The target is Endonuclease V from an unclassified Pseudanabaena: MIFAVDVDYRSGKAVAAGIVFHDWEAHTPDSTFITQTDQVAEYQPGEFYKREMPIILLLLEKLPQLPKIIVIDGYVYLDRYQKAGLGYHLYNALNAQAAVIGVAKSRFKDIPTEAEVFRSDSHRPLYVTAIGIEESEARDLIKKMHGNHRLPTMLKAVDRLCRDSLLIPNPSL

The starting binder is a nanobody, numbered sequentially rather than by an antibody scheme: QVQLVESGGGLVQAGGSLRLSCAASGFTFKPFFAAWYRQAPGKEREWVAAINLLQGDTKYADSVKGRFTISRDNAKNTVYLQMNSLKPEDTAVYYCYVLTVDRYWGQGTQVTVSA

This is the structural model for those sequences.
Amino acid sequence: MIFAVDVDYRSGKAVAAGIVFHDWEAHTPDSTFITQTDQVAEYQPGEFYKREMPIILLLLEKLPQLPKIIVIDGYVYLDRYQKAGLGYHLYNALNAQAAVIGVAKSRFKDIPTEAEVFRSDSHRPLYVTAIGIEESEARDLIKKMHGNHRLPTMLKAVDRLCRDSLLIPNPSL
Amino acid sequence: QVQLVESGGGLVQAGGSLRLSCAASGFTFKPFFAAWYRQAPGKEREWVAAINLLQGDTKYADSVKGRFTISRDNAKNTVYLQMNSLKPEDTAVYYCYVLTVDRYWGQGTQVTVSA
Repeated sequence: MIFAVDVDYRSGKAVAAGIVFHDWEAHTPDSTFITQTDQVAEYQPGEFYKREMPIILLLLEKLPQLPKIIVIDGYVYLDRYQKAGLGYHLYNALNAQAAVIGVAKSRFKDIPTEAEVFRSDSHRPLYVTAIGIEESEARDLIKKMHGNHRLPTMLKAVDRLCRDSLLIPNPSL
Repeated sequence: QVQLVESGGGLVQAGGSLRLSCAASGFTFKPFFAAWYRQAPGKEREWVAAINLLQGDTKYADSVKGRFTISRDNAKNTVYLQMNSLKPEDTAVYYCYVLTVDRYWGQGTQVTVSA
């Protein structure tokens, strides 16, 4: 069971959306989940995970069981020295019971070039970091995901579900 | 080519009922979320009801809860909005919204509720 998540913010609220799939080449979710909270932590530079991790944990409580792999929009490690990112903190909060793959659309300052994943004909990479699974394996999995674009089909789907849920007054669906 | 075809709108007296349909075709990928929105003259478009097409969970705006029911027929790729106990305040253009990997909107169907 693979669970991809995204978090978005509007008007003092946070919304998290998640999709379940079982095949890395899936083009349709098996199930979807949404949660929101009015309790959004104040943003602090370098501590972004304190803002996102609580709502991701709330979203995970909706699942019947912990996924084997969680895919997040962001980083596990922030540099070559493995400075902890959102994914690292999430992995530890789950007592290392789920692997975490971070897929970022923008390069963080000191991310090594081996984190780069080029999909299809895109000249702009995704940046893939991981814990609880070999990073080279995580990059191969992200590269083979369904789609002919820079973003895999399933990661685009969760992003759109998340953002469009903020357009709905009751996004708990 | 993707098409959303809305039907079932019209003129009805207060207290009456209408059933809106949104028939979807031409999708490459299976839709997983749908909603109904409405827009009254001079007002912003507002959400009315939503359905998780995979699991069947539904949600409603407070103004329609208990009167409107969203449902689906996945075999026909159709989403419905059953509207009961209609009020003049329900007068609006009703839009179907469907999500796959892409967003799709219907053209709208007019609902007019006379006093």

The site comprises target residues His27 to Phe33, which run from a loop into a strand, a helical face bearing Arg160, Leu161 and Asp164, and the C-terminal tail. All structures and outcomes described here are computed predictions, plausible but untested by experiment. Each candidate is built on the best binder so far, called the template.

Scoring glutamine 55 to serine with lysine 59 to leucine suggests poorer binding. Gln55 in CDR2 hydrogen-bonds to the backbone of target Thr32, and Lys59 lies against target Asn170 and Leu173. Neither shorter replacement keeps a steady contact, probably for lack of reach.

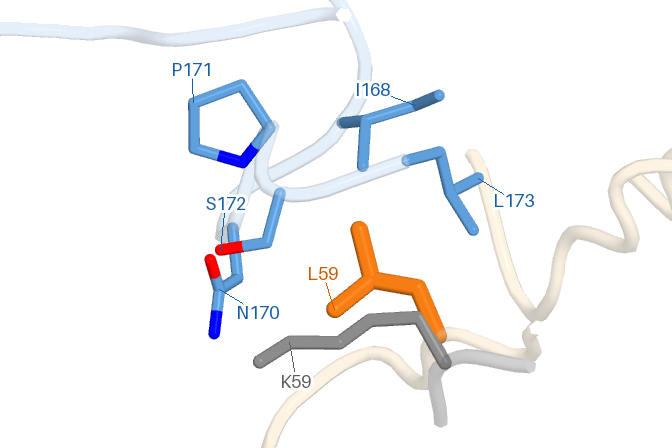
Lysine 59 to leucine near target Asn170 and Leu173, with the old side chain gray, the new one orange and target residues blue. Each close-up shows one of several predicted models, with close polar atoms joined by dashes; some don't hold up in repeat predictions, and the text doesn't count them.

When phenylalanine 33 to histidine is applied, binding should strengthen. This CDR1 ring keeps target Leu161 but leaves Ile168 and Leu173, and the binder shifts, bringing its Tyr97 against target Asp164. More packing disappears than appears, so the contacts do not readily explain the gain. This candidate becomes the template.

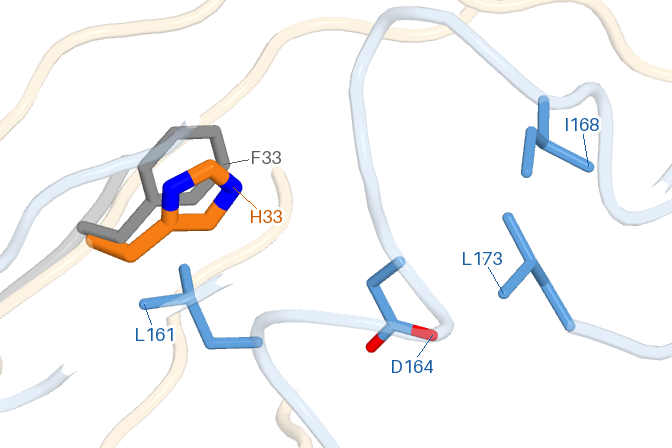
Phenylalanine 33 to histidine among target Leu161, Asp164, Ile168 and Leu173.

If tyrosine 97 to tryptophan and arginine 103 to lysine are introduced, the predicted verdict is impairment. Both CDR3 positions still touch target Asp164, and lysine preserves the salt bridge. The tyrosine's hydrogen bond to that aspartate and the arginine's packing against target Arg160 are lost, and either could matter.

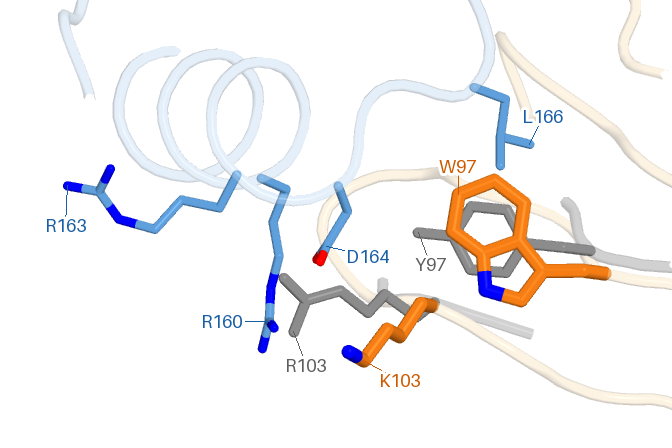
Tyrosine 97 to tryptophan and arginine 103 to lysine near target Arg160 and Asp164.

In brief, the prediction for leucine 54 to phenylalanine is much worse. Leucine rests on target Pro29 and Ser31, and the ring additionally reaches Asp30 and Thr32. Its bulk seems to displace its neighbours, since binder Gln55 loses its hold on the strand and binder Lys30 leaves target Thr28.

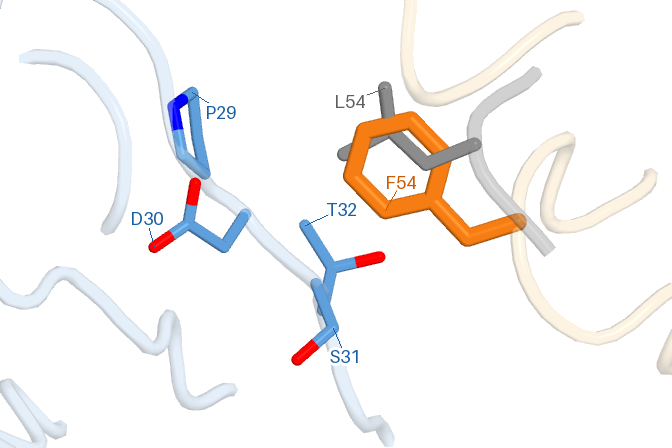
Leucine 54 to phenylalanine beside target Pro29 to Thr32.

Modelling alanine 50 to leucine suggests weaker binding. Neither residue steadily touches the target, so the effect is probably indirect: the binder moves, and its Phe32, Tyr97 and Leu99 each lose packing against the helix.

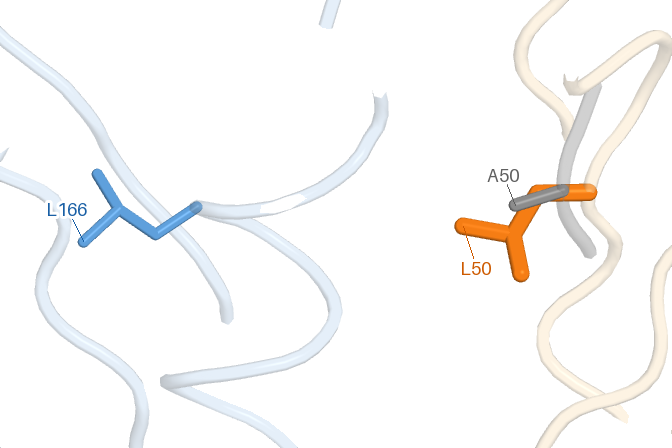
Alanine 50 to leucine with target Leu166.

With valine 101 to glutamate, predicted binding stays about the same, and the template is retained. Packing against target Thr153 disappears, but the hydrogen bond to target Arg160 survives, presumably because it uses the binder's backbone.

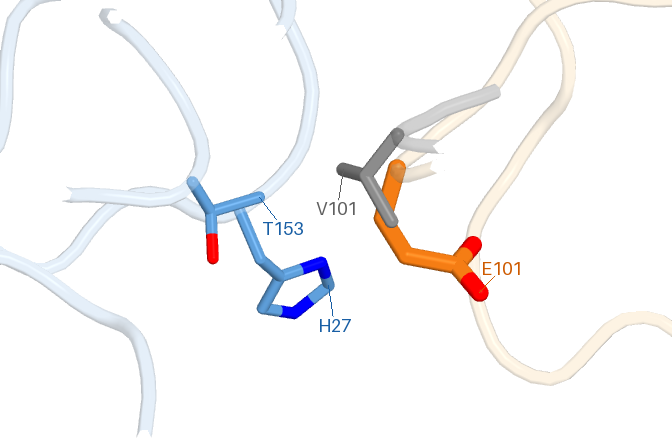
Valine 101 to glutamate near target His27 and Thr153.

If phenylalanine 29 to leucine is introduced, severe impairment is expected. The CDR1 ring lies against target His27 and His146, whereas the candidate cannot be placed reliably. A broad aromatic face may suit these histidines in a way leucine cannot.

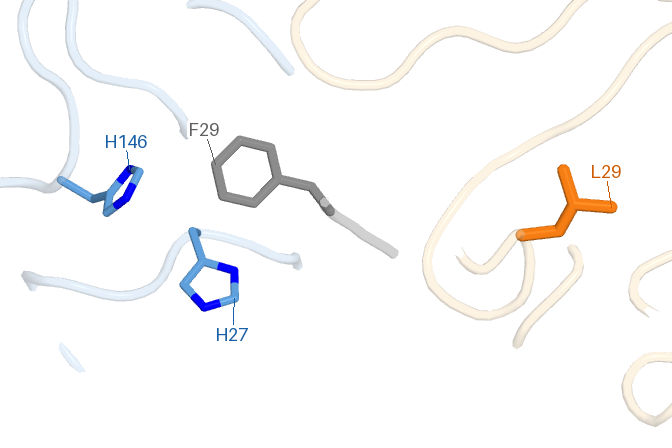
Phenylalanine 29 to leucine, overlaid on the template's pose, with target His27 and His146.

The forecast for leucine 54 to isoleucine with arginine 103 to tyrosine is, in short, far worse. No dependable binding arrangement emerges. The pair alters the branching beside target Pro29 and Ser31 and removes the charge that pairs with target Asp164, and these effects cannot be separated.

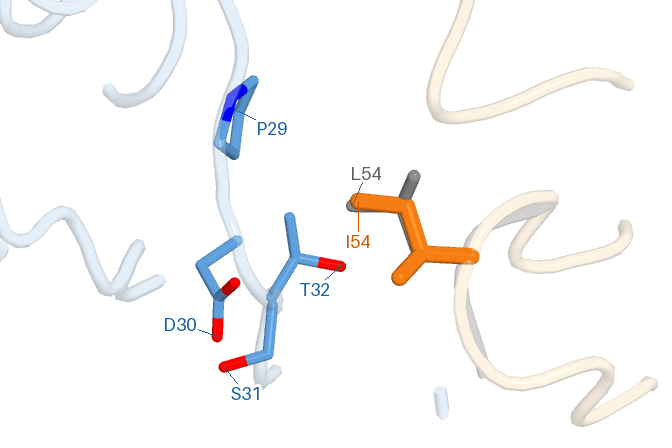
Leucine 54 to isoleucine beside target Pro29 to Thr32.

Scoring arginine 103 to leucine alone suggests much poorer binding. Leucine only grazes target Arg160 and Asp164, and the binder shifts. The lost salt bridge to Asp164, with its associated packing, apparently outweighs any relief of repulsion between the two arginines.

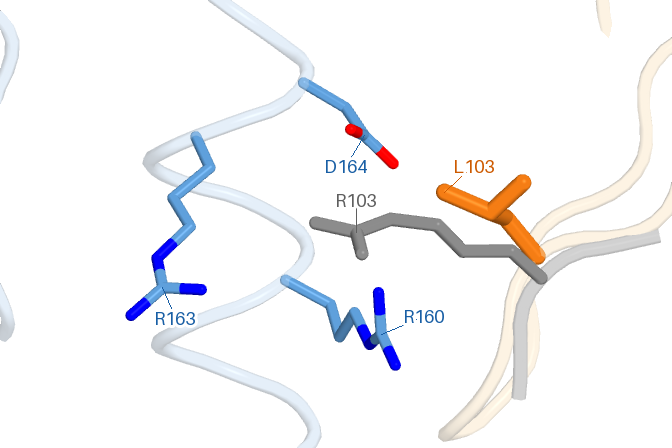
Arginine 103 to leucine facing target Arg160, Arg163 and Asp164.

When tyrosine 97 to isoleucine and aspartate 102 to glutamine are applied, binding should weaken. Position 97 trades its hydrogen bond with target Asp164 for nonpolar contact with Ile168. The neutral glutamine cannot form a salt bridge with target Arg160, which also loses its bond to binder Val101, leaving CDR3 with less polar attachment to the helix.

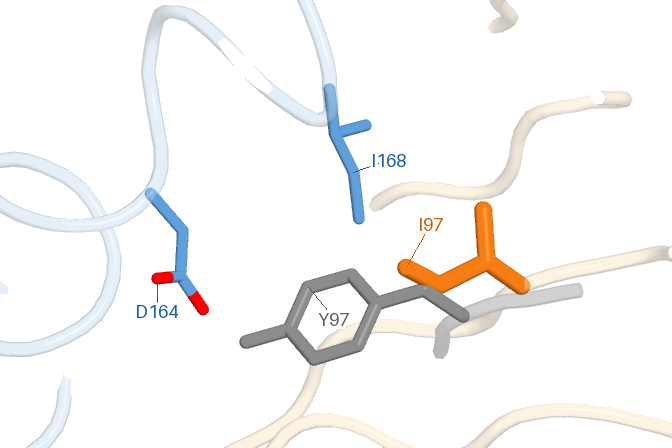
Tyrosine 97 to isoleucine near target Asp164 and Ile168.

For glutamine 55 to methionine with tyrosine 97 to leucine, the computed verdict is impairment. Methionine touches target Ser31 and Phe33 but lacks the amide that bonds to the Thr32 backbone. Leucine exchanges target Asp164 for Leu166. Both mutations give up a hydrogen bond for packing, so either might be responsible.

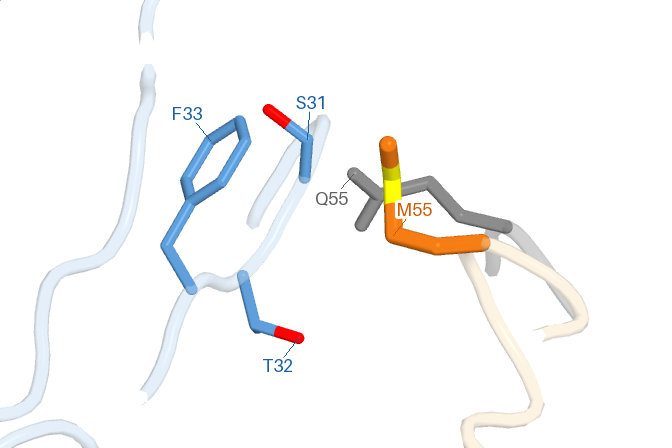
Glutamine 55 to methionine along target Ser31, Thr32 and Phe33.

In a word, the prediction for lysine 59 to arginine with tyrosine 97 to leucine is better. Lys59 has no lasting contact in the template, whereas arginine, with its several donors, hydrogen-bonds to the backbone of target Ile168 and Pro169 and lies against Asn170 and Pro171. Leucine leaves target Asp164 for Leu167. In the shifted pose, binder His33 bonds to target Thr32 and touches Ile168, while binder Asp102 pairs with target Lys156. Arginine's grip on the tail is a plausible cause, although neither mutation is tested alone. Both join His33 in the template.

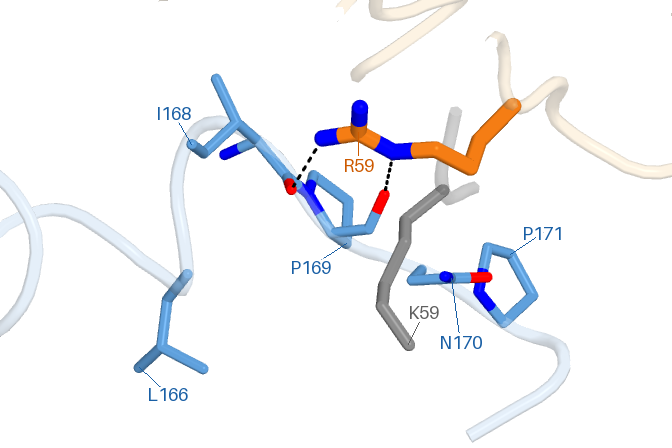
Lysine 59 to arginine beside target Ile168 to Pro171.

Modelling aspartate 102 to serine with arginine 103 to lysine suggests far weaker binding. Serine forfeits the salt bridge to target Lys156, while lysine still pairs with target Asp164 but leaves Leu167. Keeping a positive charge at 103 thus appears insufficient to preserve this part of the interface.

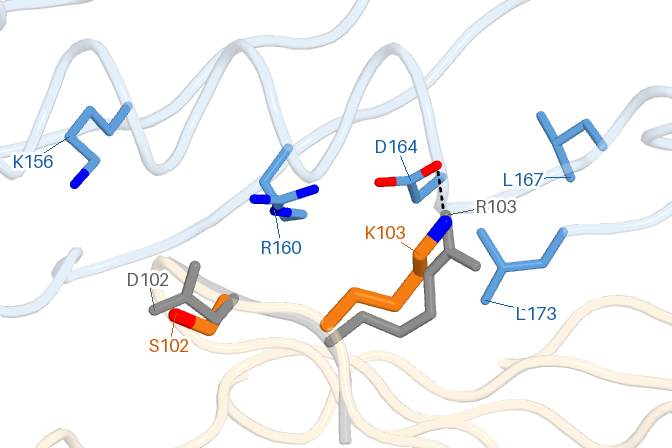
Aspartate 102 to serine and arginine 103 to lysine near target Lys156, Arg160, Asp164 and Leu167.

When alanine 50 to glycine and valine 101 to alanine are applied, binding should loosen. Ala50 now touches target Ile168, and glycine has no side chain to do so. Ala101 retains target Lys156 and Ala157 and adds Thr153, but the binder moves and its His33 loses target Thr32 and Ile168, which may explain the decline.

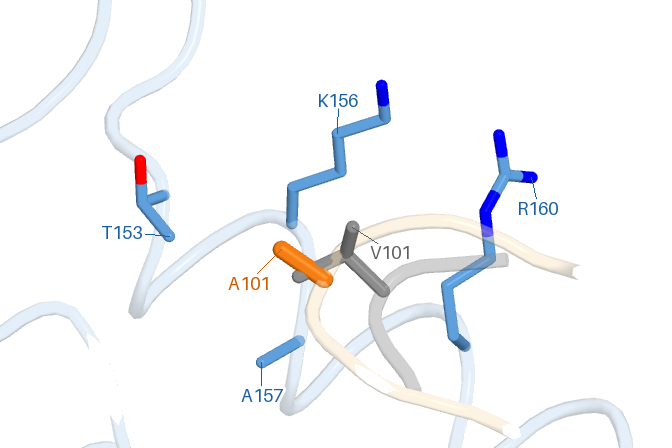
Valine 101 to alanine among target Thr153, Lys156, Ala157 and Arg160.

If aspartate 102 to threonine is introduced, the expected result is impairment. Uncharged threonine loses the salt bridge to target Lys156 and scarcely reaches Arg160, and the pose changes. This single mutation supports the inference that an acid suits this basic patch.

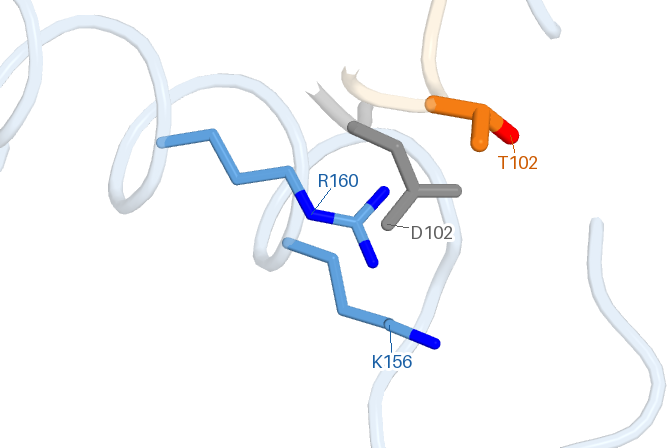
Aspartate 102 to threonine near target Lys156 and Arg160.

Put simply, phenylalanine 32 to valine is predicted to be worse. The ring spans target Pro29 in the loop and Ala157 in the helix, while valine reaches only Pro29. Binder Asp102 also loses its salt bridge, suggesting that the ring helps seat CDR3.

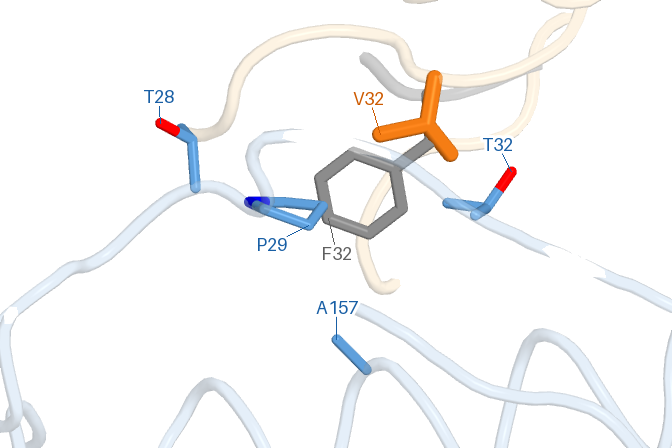
Phenylalanine 32 to valine among target Thr28, Pro29, Thr32 and Ala157.

Scoring phenylalanine 32 to isoleucine with arginine 103 to alanine suggests much poorer binding. The candidate has no trustworthy placement from which to read contacts. It lacks both the spanning ring and the partner for target Asp164, and losing each has already been unfavourable separately.

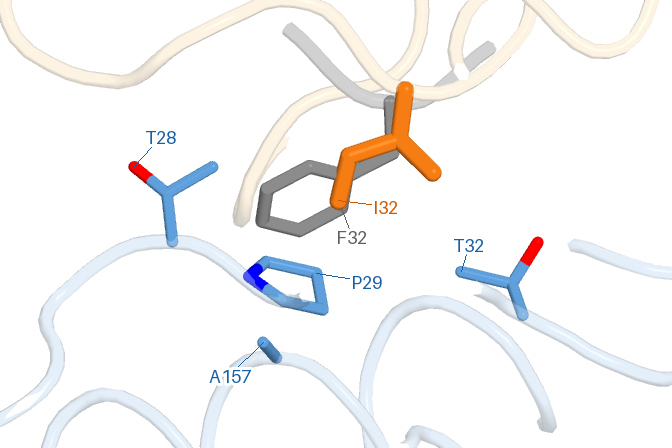
Phenylalanine 32 to isoleucine near target Pro29 and Ala157.

When valine 101 to tyrosine and aspartate 102 to glutamate are applied, binding should weaken greatly. Tyrosine leaves target Lys156 and bonds to the backbone of target His27, while the longer acid switches from target Lys156 to Arg160. Target Thr153 now meets the tyrosine instead of binder Phe29. These reasonable-looking contacts do not explain so large a decline.

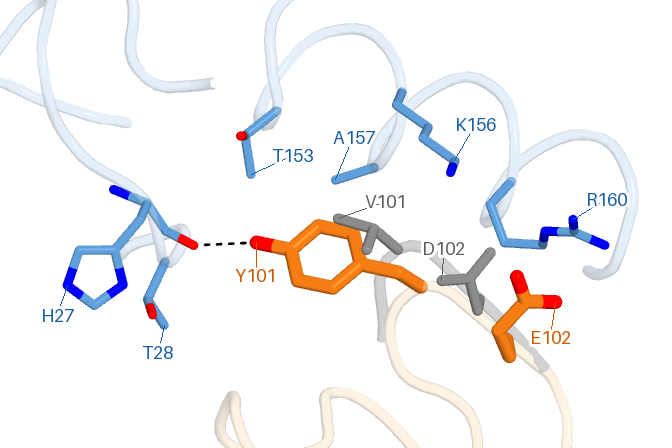
Valine 101 to tyrosine and aspartate 102 to glutamate near target His27, Thr153, Lys156 and Arg160.

The best design therefore carries phenylalanine 33 to histidine, lysine 59 to arginine and tyrosine 97 to leucine. It is predicted to bind far better than the starting nanobody, with moderate confidence in the modelled interface.

Its sequence is: QVQLVESGGGLVQAGGSLRLSCAASGFTFKPFHAAWYRQAPGKEREWVAAINLLQGDTRYADSVKGRFTISRDNAKNTVYLQMNSLKPEDTAVYYCLVLTVDRYWGQGTQVTVSA

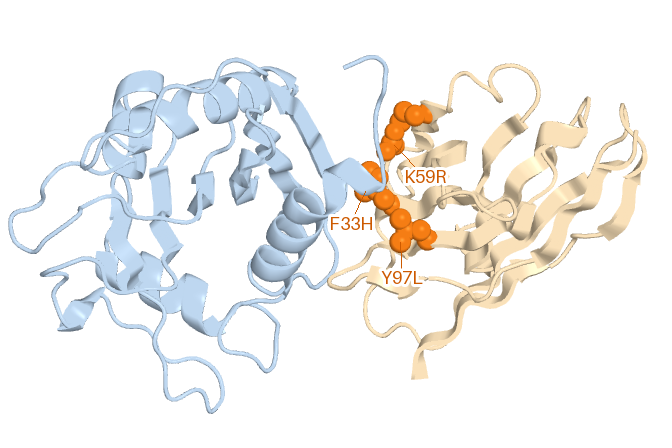
The final complex, with the target pale blue, the binder pale orange and the mutated side chains as orange spheres.

Against this target, the predictions favour a binder that holds the strand, helix and tail together. In CDR1 they favour aromatic rings at 29, against target His27 and His146, and at 32, between target Pro29 and Ala157, with histidine preferred to phenylalanine at 33. In CDR2 they favour a small alanine at 50, leucine at 54, and long hydrogen-bond donors that reach target backbone: glutamine at 55 for the strand and arginine at 59 for the tail, although the evidence for both comes from paired mutations.

In CDR3 the preference is for complementary charges, with Asp102 facing target Lys156 and Arg103 facing target Asp164. Leucine at 97 is favoured in company with Arg59, and position 101 tolerates glutamate in an earlier template. The predictions argue against neutralising 102 or 103, replacing the rings at 29 and 32 with aliphatic side chains, and adding bulk at 50 or 54, even where the larger residue itself touches more of the target.